# A helical minibinder on a hydrogenase maturation protease

The binder covers a surface of a bacterial hydrogenase maturation protease where nonpolar helical side chains adjoin a short strand and several loops. The binder has 72 residues and meets this surface with two helices.

Target sequence: MLNNVKCLVYGYGNPGRQDDGLGVELALRIENDEYLSKYVDVDYNYQLNIEDALTISEYDLVIFADAALNIDKPYELTKIQPAHTITFTTHELSAESILALCQDLYNKKPESYILAIRGYEWEMGLPMTSKAKCNLDDAYTFLTEFIENHFSRCIAGKGI

Starting binder: RVEELIEKFLESMAKSVEPFLEDVERIGPNLSEEEIEKMFEDFIEKTFKRIDRFVKLIMPAIEKELRRELQQ

Predicted structure:
């Protein structure tokens, strides 16, 4: 039923620094979810990498999950577009630049989003904060529904 | 070009080492020697998977560049 829509959730960040692990933990929860893991692939790394452009080219829907310090909500989902110019001179690869590289190399543009999850503390060697865990729970519930709704629209032939 | 992609890949590989060691420091005191060894094995396995993906990404670009040079 949902086998024609390929979805990737890509979490990134440093779990060794408290709430910076939010994106990675989201991906791990999906990987361990008995139902979602059958329909949603996951990947996770400390940061976005050049080779991710190949990875995302294999998917129809891509959710990049990351921790954010300066958002007002527990989480925010933002649809993204490729950057106009691919820049390889920055030290930070953005999700938009990976999508742009995917378009340049493979002529593909997966429907892509950033799921930003609010974090609070970034100290080395300390656990994720309780507030961030709550935000992660909220984001997980939201993302599950979002993905299921996306698959339902595609099956009905009215894909977005 | 190809050279810039290779430089960025190598830079990102080097950048992964510190976060990995920080992750080991965070949870390692609560783990057995076997569990810590598994963490290192998983990091190495992931590293090889990243190299494989990068090679698959870069090889078509290299071939295209070489083809242009031979035609000139």
């Amino acid at each position: 039923m949902l086998n024609n829509v390929k979805c990737l959730v890509y979490g990134y960040g440093n779990p060794g620094r408290q709430d910076d692990g939010l994106g990675v933990e989201l991906a791990l929860r999906i990987e361990n979810d008995e139902y979602l893991s059958k329909y949603v692939d996951v990947d996770y790394n400390y940061q976005l990498n050049i080779e991710d452009a190949l990875t995302i080219s294999e998917y129809d829907l891509v959710i990049f999950a990351d921790a954010a310090l300066n958002i007002d909500k527990p989480y925010e989902l933002t649809k993204i577009q490729p950057a106009h110019t691919i820049t390889f001179t920055t030290h930070e690869l953005s999700a938009e630049s990976i999508l742009a590289l995917c378009q340049d190399l493979y002529n593909k543009k997966p429907e892509s989003y950033i799921l930003a999850i609010r974090g609070y503390e970034w100290e080395m060697g300390l656990p994720m904060t309780s507030k961030a865990k709550c935000n992660l729970d909220d984001a997980y519930t939201f993302l599950t529904e979002f993905i299921e709704n996306h698959f339902s629209r595609c099956i009905a032939g009215k894909g977005i | 070009r190809v050279e810039e992609l290779i430089e960025k890949f190598l830079e990102s590989m080097a950048k992964s080492v510190e976060p990995f060691l920080e992750d080991v420091e965070r949870i390692g005191p609560n783990l057995s020697e076997e569990e810590i060894e598994k963490m290192f094995e998983d990091f190495i396995e992931k590293t090889f998977k990243r190299i494989d993906r990068f090679v698959k990404l870069i090889m078509p670009a290299i071939e295209k560049e070489l083809r242009r040079e031979l035609q000139q």

Every structure and binding change here comes from a computational model, not from observation. Each variant is built on and compared with the working design, the best so far. Replacements always name binder residues.

## Along both helices

Could L5I with D23N boost affinity? L5 rests against target I50 and L101, while D23 grazes target G16 and Y46. No, predicted binding falls, so the starting binder stays. I5 keeps I50 but loses L101, and N23 hydrogen-bonds to target N14. The lost packing may matter, but neither replacement is tested alone.

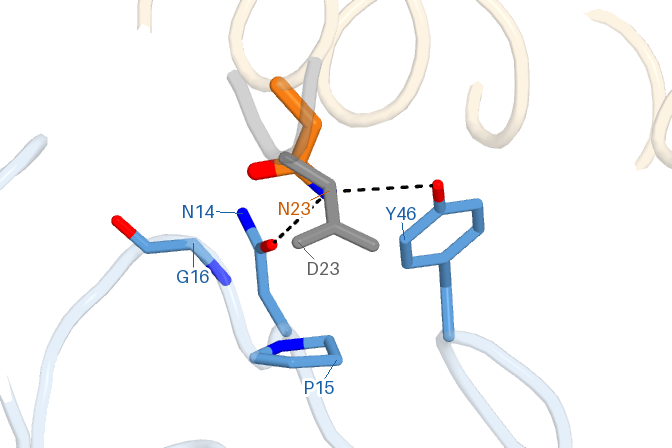
D23N near target N14, G16 and Y46, with the old side chain gray, the new one orange and the target's residues blue. The close-ups each come from a single predicted structure, whose polar contacts are dashed; the text goes by what most predictions agree on, which may be fewer bonds.

Can we order P19I with R53N without worrying about losing binding? P19 lies against target Y46, and R53 touches target E51 and forms a salt bridge with D43. Yes, binding is predicted to improve, and both enter the working design. I19 keeps Y46, while N53 gives up the bridge and meets target E51 and L54. Removing a proline may steady the first helix, though the credit cannot be divided.

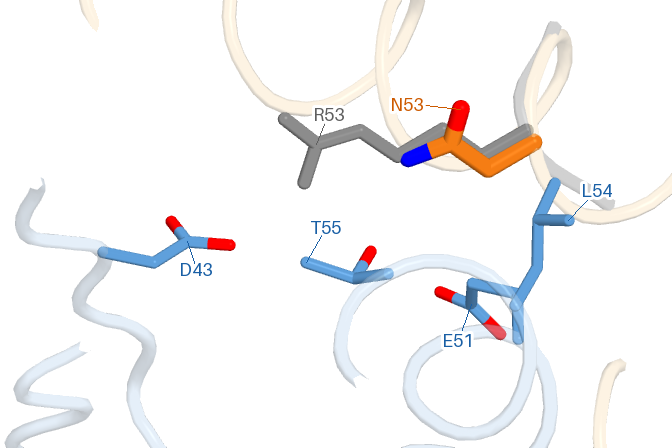
R53N among target D43, E51, L54 and T55.

Will the target be bound less tightly after L5I and L57M? L5 contacts target I50 and L101, and L57 contacts target I50, E51 and L105. No, about equally tightly in the model, so neither is kept. I5 again loses target L101, but the flexible M57 reaches it and L54, perhaps compensating.

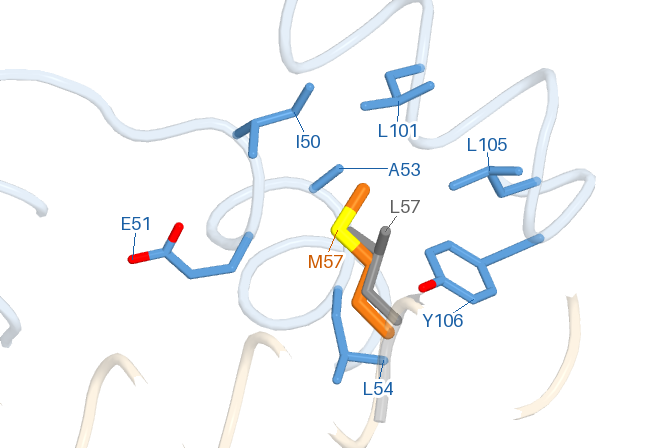
L57M beside target I50, L54, L101 and L105.

How does binding shift, if at all, with K8S and R68Q? K8 leans on target I50, and R68 has no lasting contact. Predicted binding holds level, and the working design stands. S8 touches target I50 and F88, while Q68 stays clear of the target. The long lysine seems dispensable.

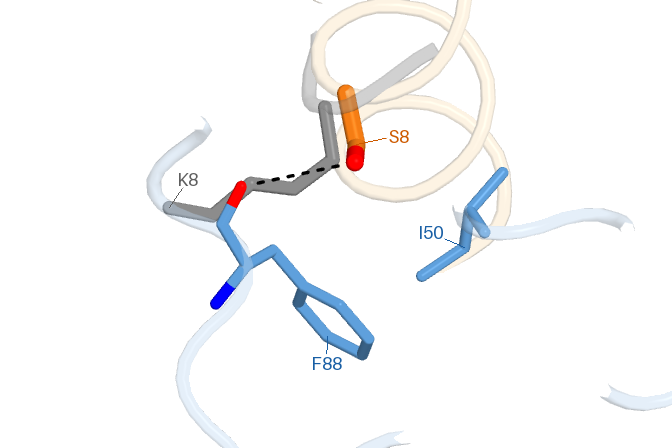
K8S next to target I50 and F88.

## The surface from D43 to E51

Could R50K with F54N strengthen binding? R50 hydrogen-bonds to target N49 and forms a salt bridge with E51, while F54 covers target I50. No, predicted binding drops sharply, and both are discarded. K50 keeps the bridge but loses N49, and N54 hydrogen-bonds to target E51. The binder shifts, breaking its hydrogen bonds to target Q47. Positive charge alone may not replace arginine's branched bonding group, or I50 may need a nonpolar partner.

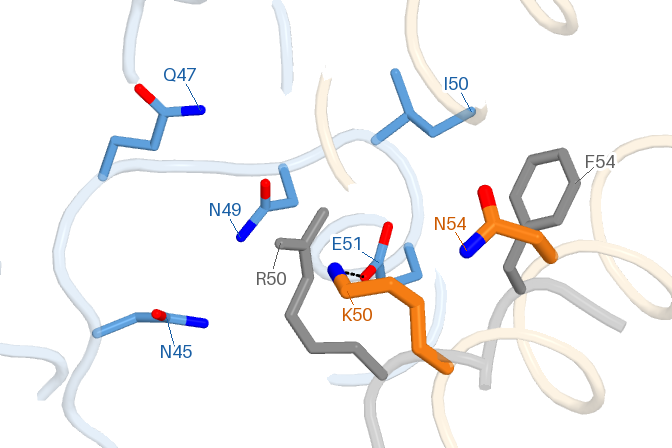
R50K and F54N near target Q47, N49, I50 and E51.

Can we order L5F, S12K and K15Y without losing binding? L5 touches target I50 and L101, S12 hydrogen-bonds to target Q47 and N49, and K15 skims Q47. No, the model expects weaker binding, so we leave them out. F5 adds target F88, K12 reaches L93, and Y15 lies against Q47. However, the hydrogen bond to N49 goes, as do binder links to target N14, R17 and Y46. The extra bulk may spoil the fit farther along the helix.

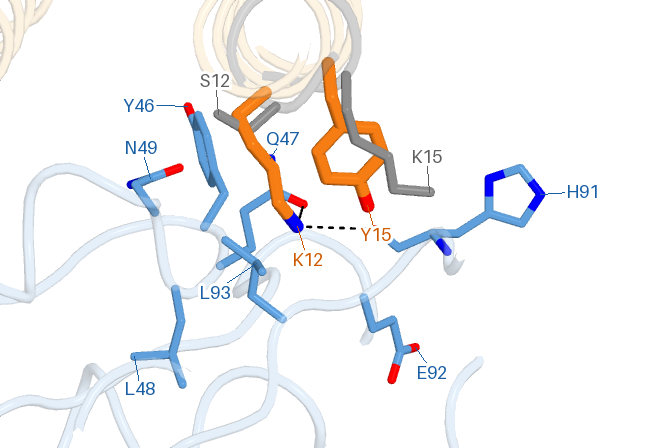
S12K and K15Y around target Q47, N49 and L93.

Will F43V with K46L loosen the binder's hold? F43 sits against target Y46, while K46 pairs with target D43 and hydrogen-bonds to the Y44 backbone. Yes, the predicted hold is much looser, and the pair is dropped. V43 loses contact, and L46 only brushes target N45. Leucine cannot make lysine's polar bonds, and valine is probably too short to reach the tyrosine.

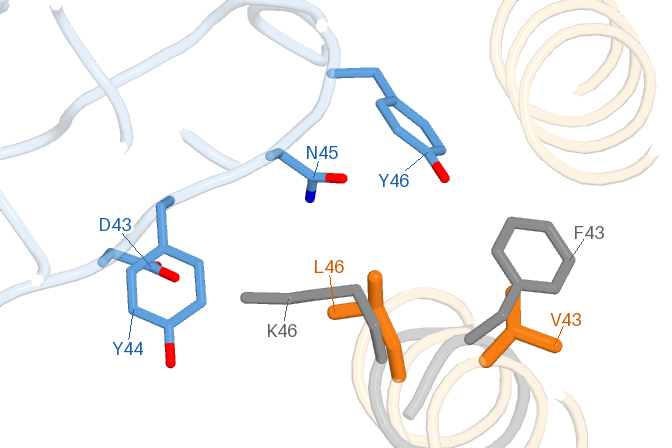
F43V and K46L beside target D43, Y44, N45 and Y46.

What happens to binding with E22L and R50F? E22 forms a salt bridge with target R17 and touches M124, while R50 engages target N49 and E51. Predicted binding falls steeply, and neither is kept. The model cannot place this variant reliably, so its contacts are unknown. Both replacements remove a charge that faced an opposite one, a plausible cause.

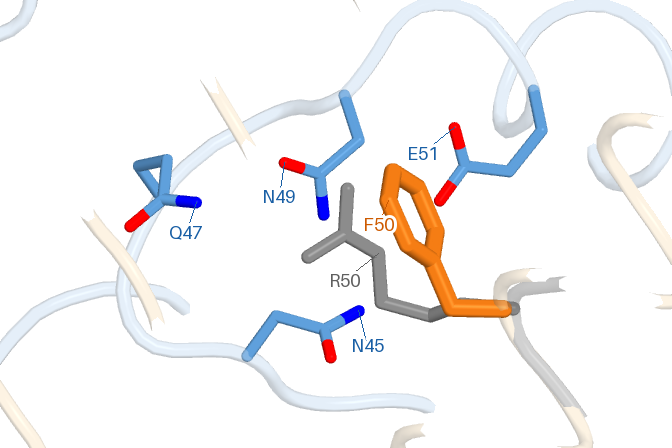
R50F, laid onto the earlier design's pose, near target N49 and E51.

Could S12L, I27S and L57E raise affinity? S12 bonds to target Q47 and N49, I27 grazes target G16 and G125, and L57 meets target I50, E51 and L105. No, expected affinity is far lower, and all are set aside. No dependable complex emerges. Leucine lacks serine's hydroxyl, and E57 would bring a negative charge close to target E51 and nonpolar side chains, so either could be responsible.

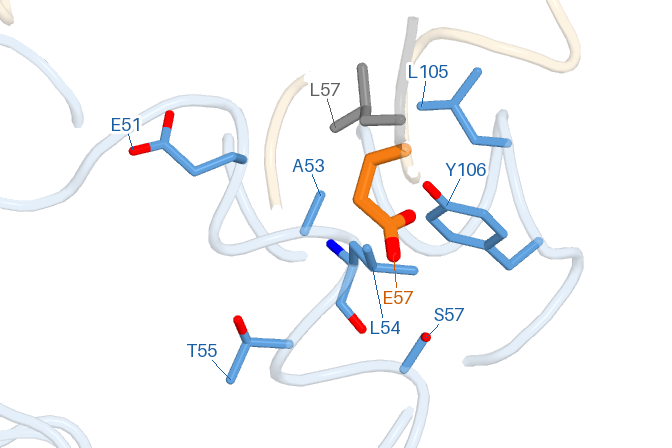
L57E, laid onto the earlier design's pose, near target E51, L54 and L105.

Is it safe to order F20Y, R50H and K56I? F20 touches target Y46, R50 holds target N49 and E51, and K56 lies along target L54. No, predicted binding is much weaker, so the working design stays. The binder's placement is again uncertain. Histidine, shorter and mostly uncharged, probably cannot do arginine's job, although the other replacements may contribute.

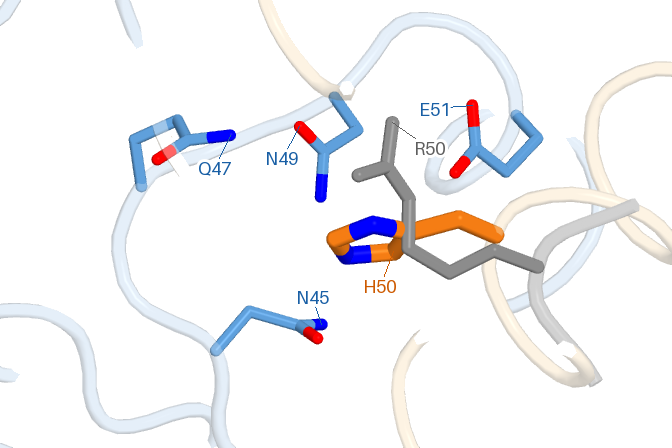
R50H, laid onto the earlier design's pose, near target N49 and E51.

## The ends of the interface

Will binding be looser after K8S and I27E? K8 touches target I50, and I27 lightly meets target G16 and G125. No, it is predicted to be about as tight, and neither is adopted. S8 only skims target I50 and L93, and E27 makes no lasting contact. Binder E22 loses target R17 and M124, suggesting those contacts are expendable.

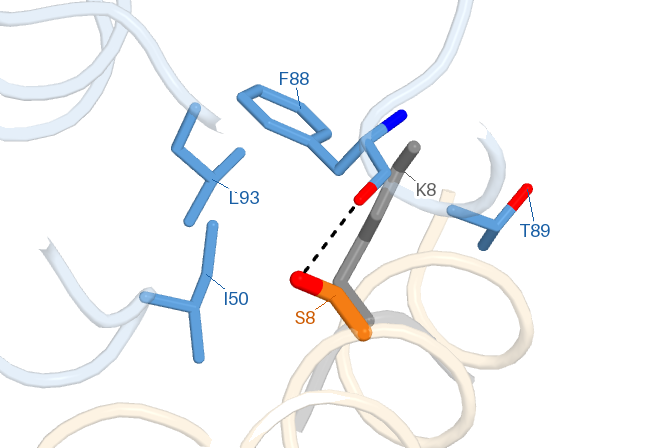
K8S near target I50, F88 and L93.

Which way, if any, does binding move with L5I, K8S and P60V? L5 contacts target I50 and L101, K8 contacts I50, and P60 has no steady partner. Predicted binding moves upward, and all three join the working design. I5 and S8 meet target I50 and F88, with S8 hydrogen-bonding to the F88 backbone. V60 settles against target L105 and Y106, and binder A61 also reaches L105. Since L5I and K8S brought no gain in earlier combinations, valine's nonpolar packing or the removal of proline is a tempting explanation, but the replacements may cooperate.

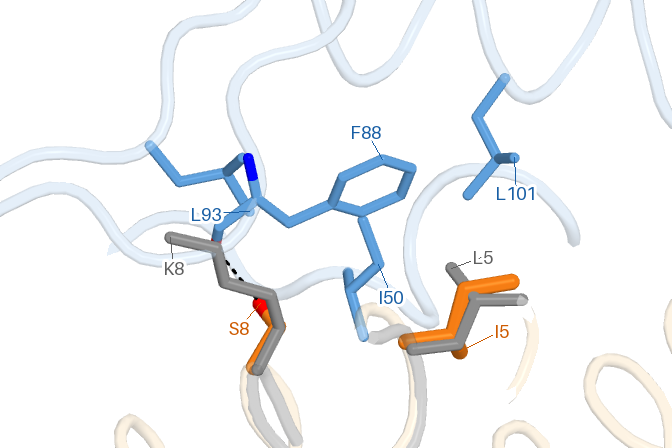
L5I and K8S beside target I50, F88 and L101.

Could K15N, D23N and N30S boost binding? K15 brushes target Q47, D23 now hydrogen-bonds to target Y46, and N30 makes no sustained contact. No, binding likely stays level in the model, so none is carried forward. N15 bonds to target Q47, N23 moves to target N14 and M124, and S30 remains free. Binder S8 loses its backbone bond to target F88, so gains and losses may cancel.

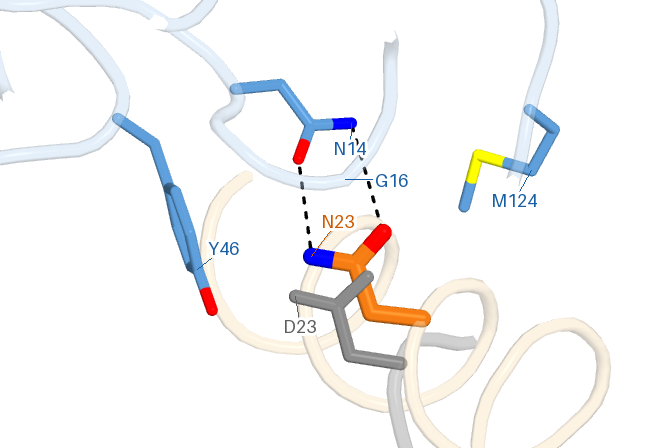
D23N among target N14, Y46 and M124.

Can we order E11L with R26M without sacrificing binding? E11 grazes target T89 and T90, and R26 lies over target M124 and G125. Yes, binding is expected to hold steady, though without a gain neither is kept. L11 touches target H91, and M26 retains M124. These edge positions apparently do not need their charges.

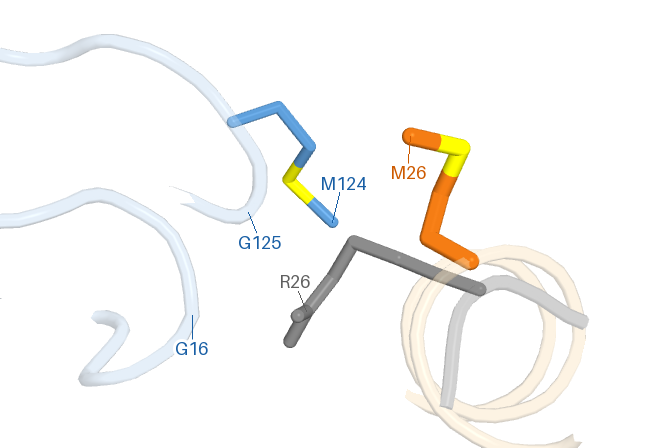
R26M beside target M124 and G125.

Will the target be held less tightly after S16K, R26Y and L57W? S16 hydrogen-bonds to target Q47, R26 covers target M124 and G125, and L57 meets target E51, L101 and L105. Yes, far less tightly by prediction, and the variant is discarded. The model finds no trustworthy arrangement. Lysine or tryptophan may be too large for these close-fitting sites.

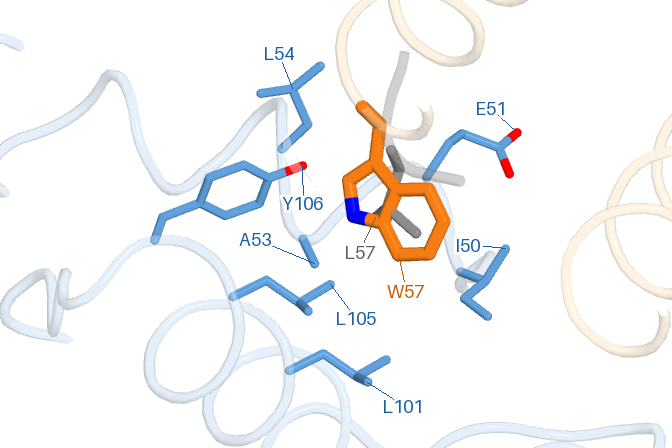
L57W, laid among target I50, E51, L54, L101 and L105.

How does binding respond to D23N, L31I and L66I? D23 bonds to target Y46, while neither leucine has a regular target partner. Predicted binding hardly shifts, and the working design stands. N23 bonds to target N14 instead, seemingly an even trade, and both isoleucines stay off the interface.

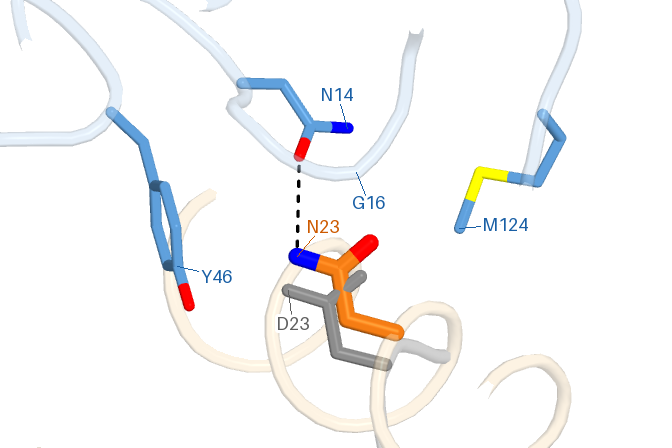
D23N near target N14 and Y46.

Could I6V, K15N and R26N improve affinity? I6 has no lasting target contact, K15 skims target Q47, and R26 touches target M124 and G125. No, computed affinity stays about the same, so none is retained. V6 remains uninvolved, and N26 keeps M124. N15 bonds to Q47 as binder S12 loses its backbone bond there, possibly offsetting the gain.

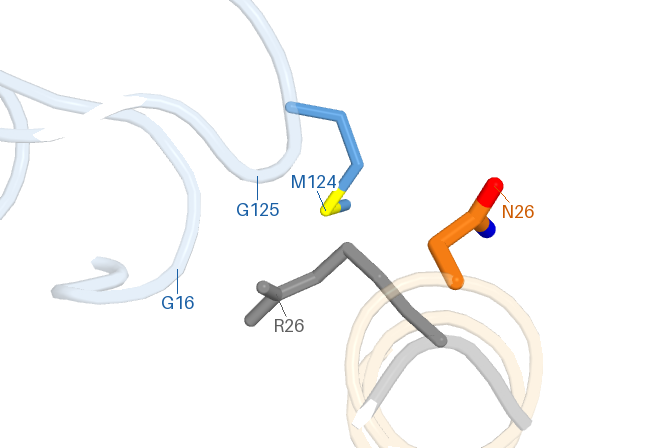
R26N beside target M124 and G125.

Can we order D23N with K38R and keep binding intact? D23 hydrogen-bonds to target Y46, and K38 has no persistent contact. Yes, predicted binding holds, and the working design is unchanged. N23 meets target N14 and M124, while R38 gains no partner. Binder I19, I27 and K46 add contacts, but these evidently bring no predicted advantage.

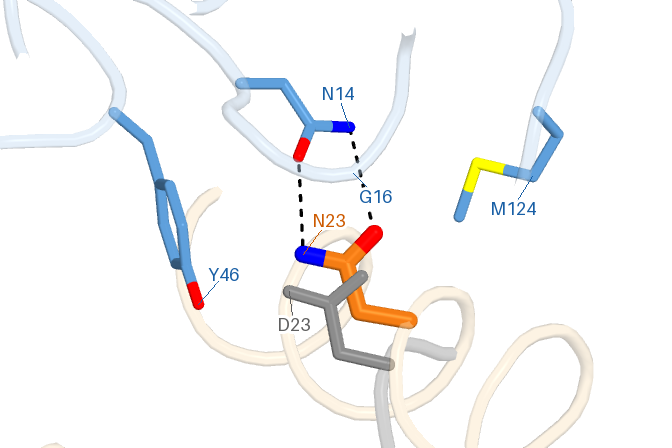
D23N near target N14, G16, Y46 and M124.

## The whole interface

The best design carries L5I, K8S, P19I, R53N and P60V. Its predicted binding is far better than the starting binder's, and its interface is modelled with confidence.

Final binder: RVEEIIESFLESMAKSVEIFLEDVERIGPNLSEEEIEKMFEDFIEKTFKRIDNFVKLIMVAIEKELRRELQQ

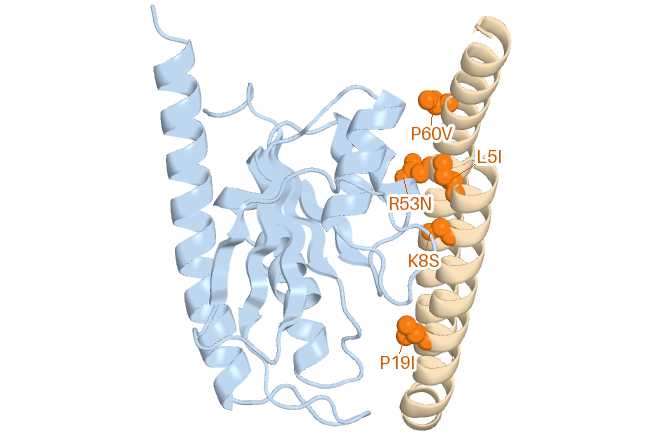
The final complex, with the target pale blue, the binder pale orange and the side chains that differ from the start as orange spheres.

Because replacements came in groups, advice about single positions is inference. The predictions favor a polar center: binder R50 against target N49 and E51, binder K46 against target D43 and the Y44 backbone, and small serines at binder positions 12 and 16 beside target Q47.

Around that center they favor nonpolar cover. Binder I19 and F20 meet target Y46, binder I5 and the small S8 meet target I50 and F88, and binder L57 and V60 meet the patch of target L101, L105 and Y106. Binder positions 11, 15, 23, 26 and 27 appear more forgiving.

The predictions argue against removing R50 or K46, shrinking F43 or F54, enlarging the central serines, and putting a negative charge or a bulky ring at binder position 57.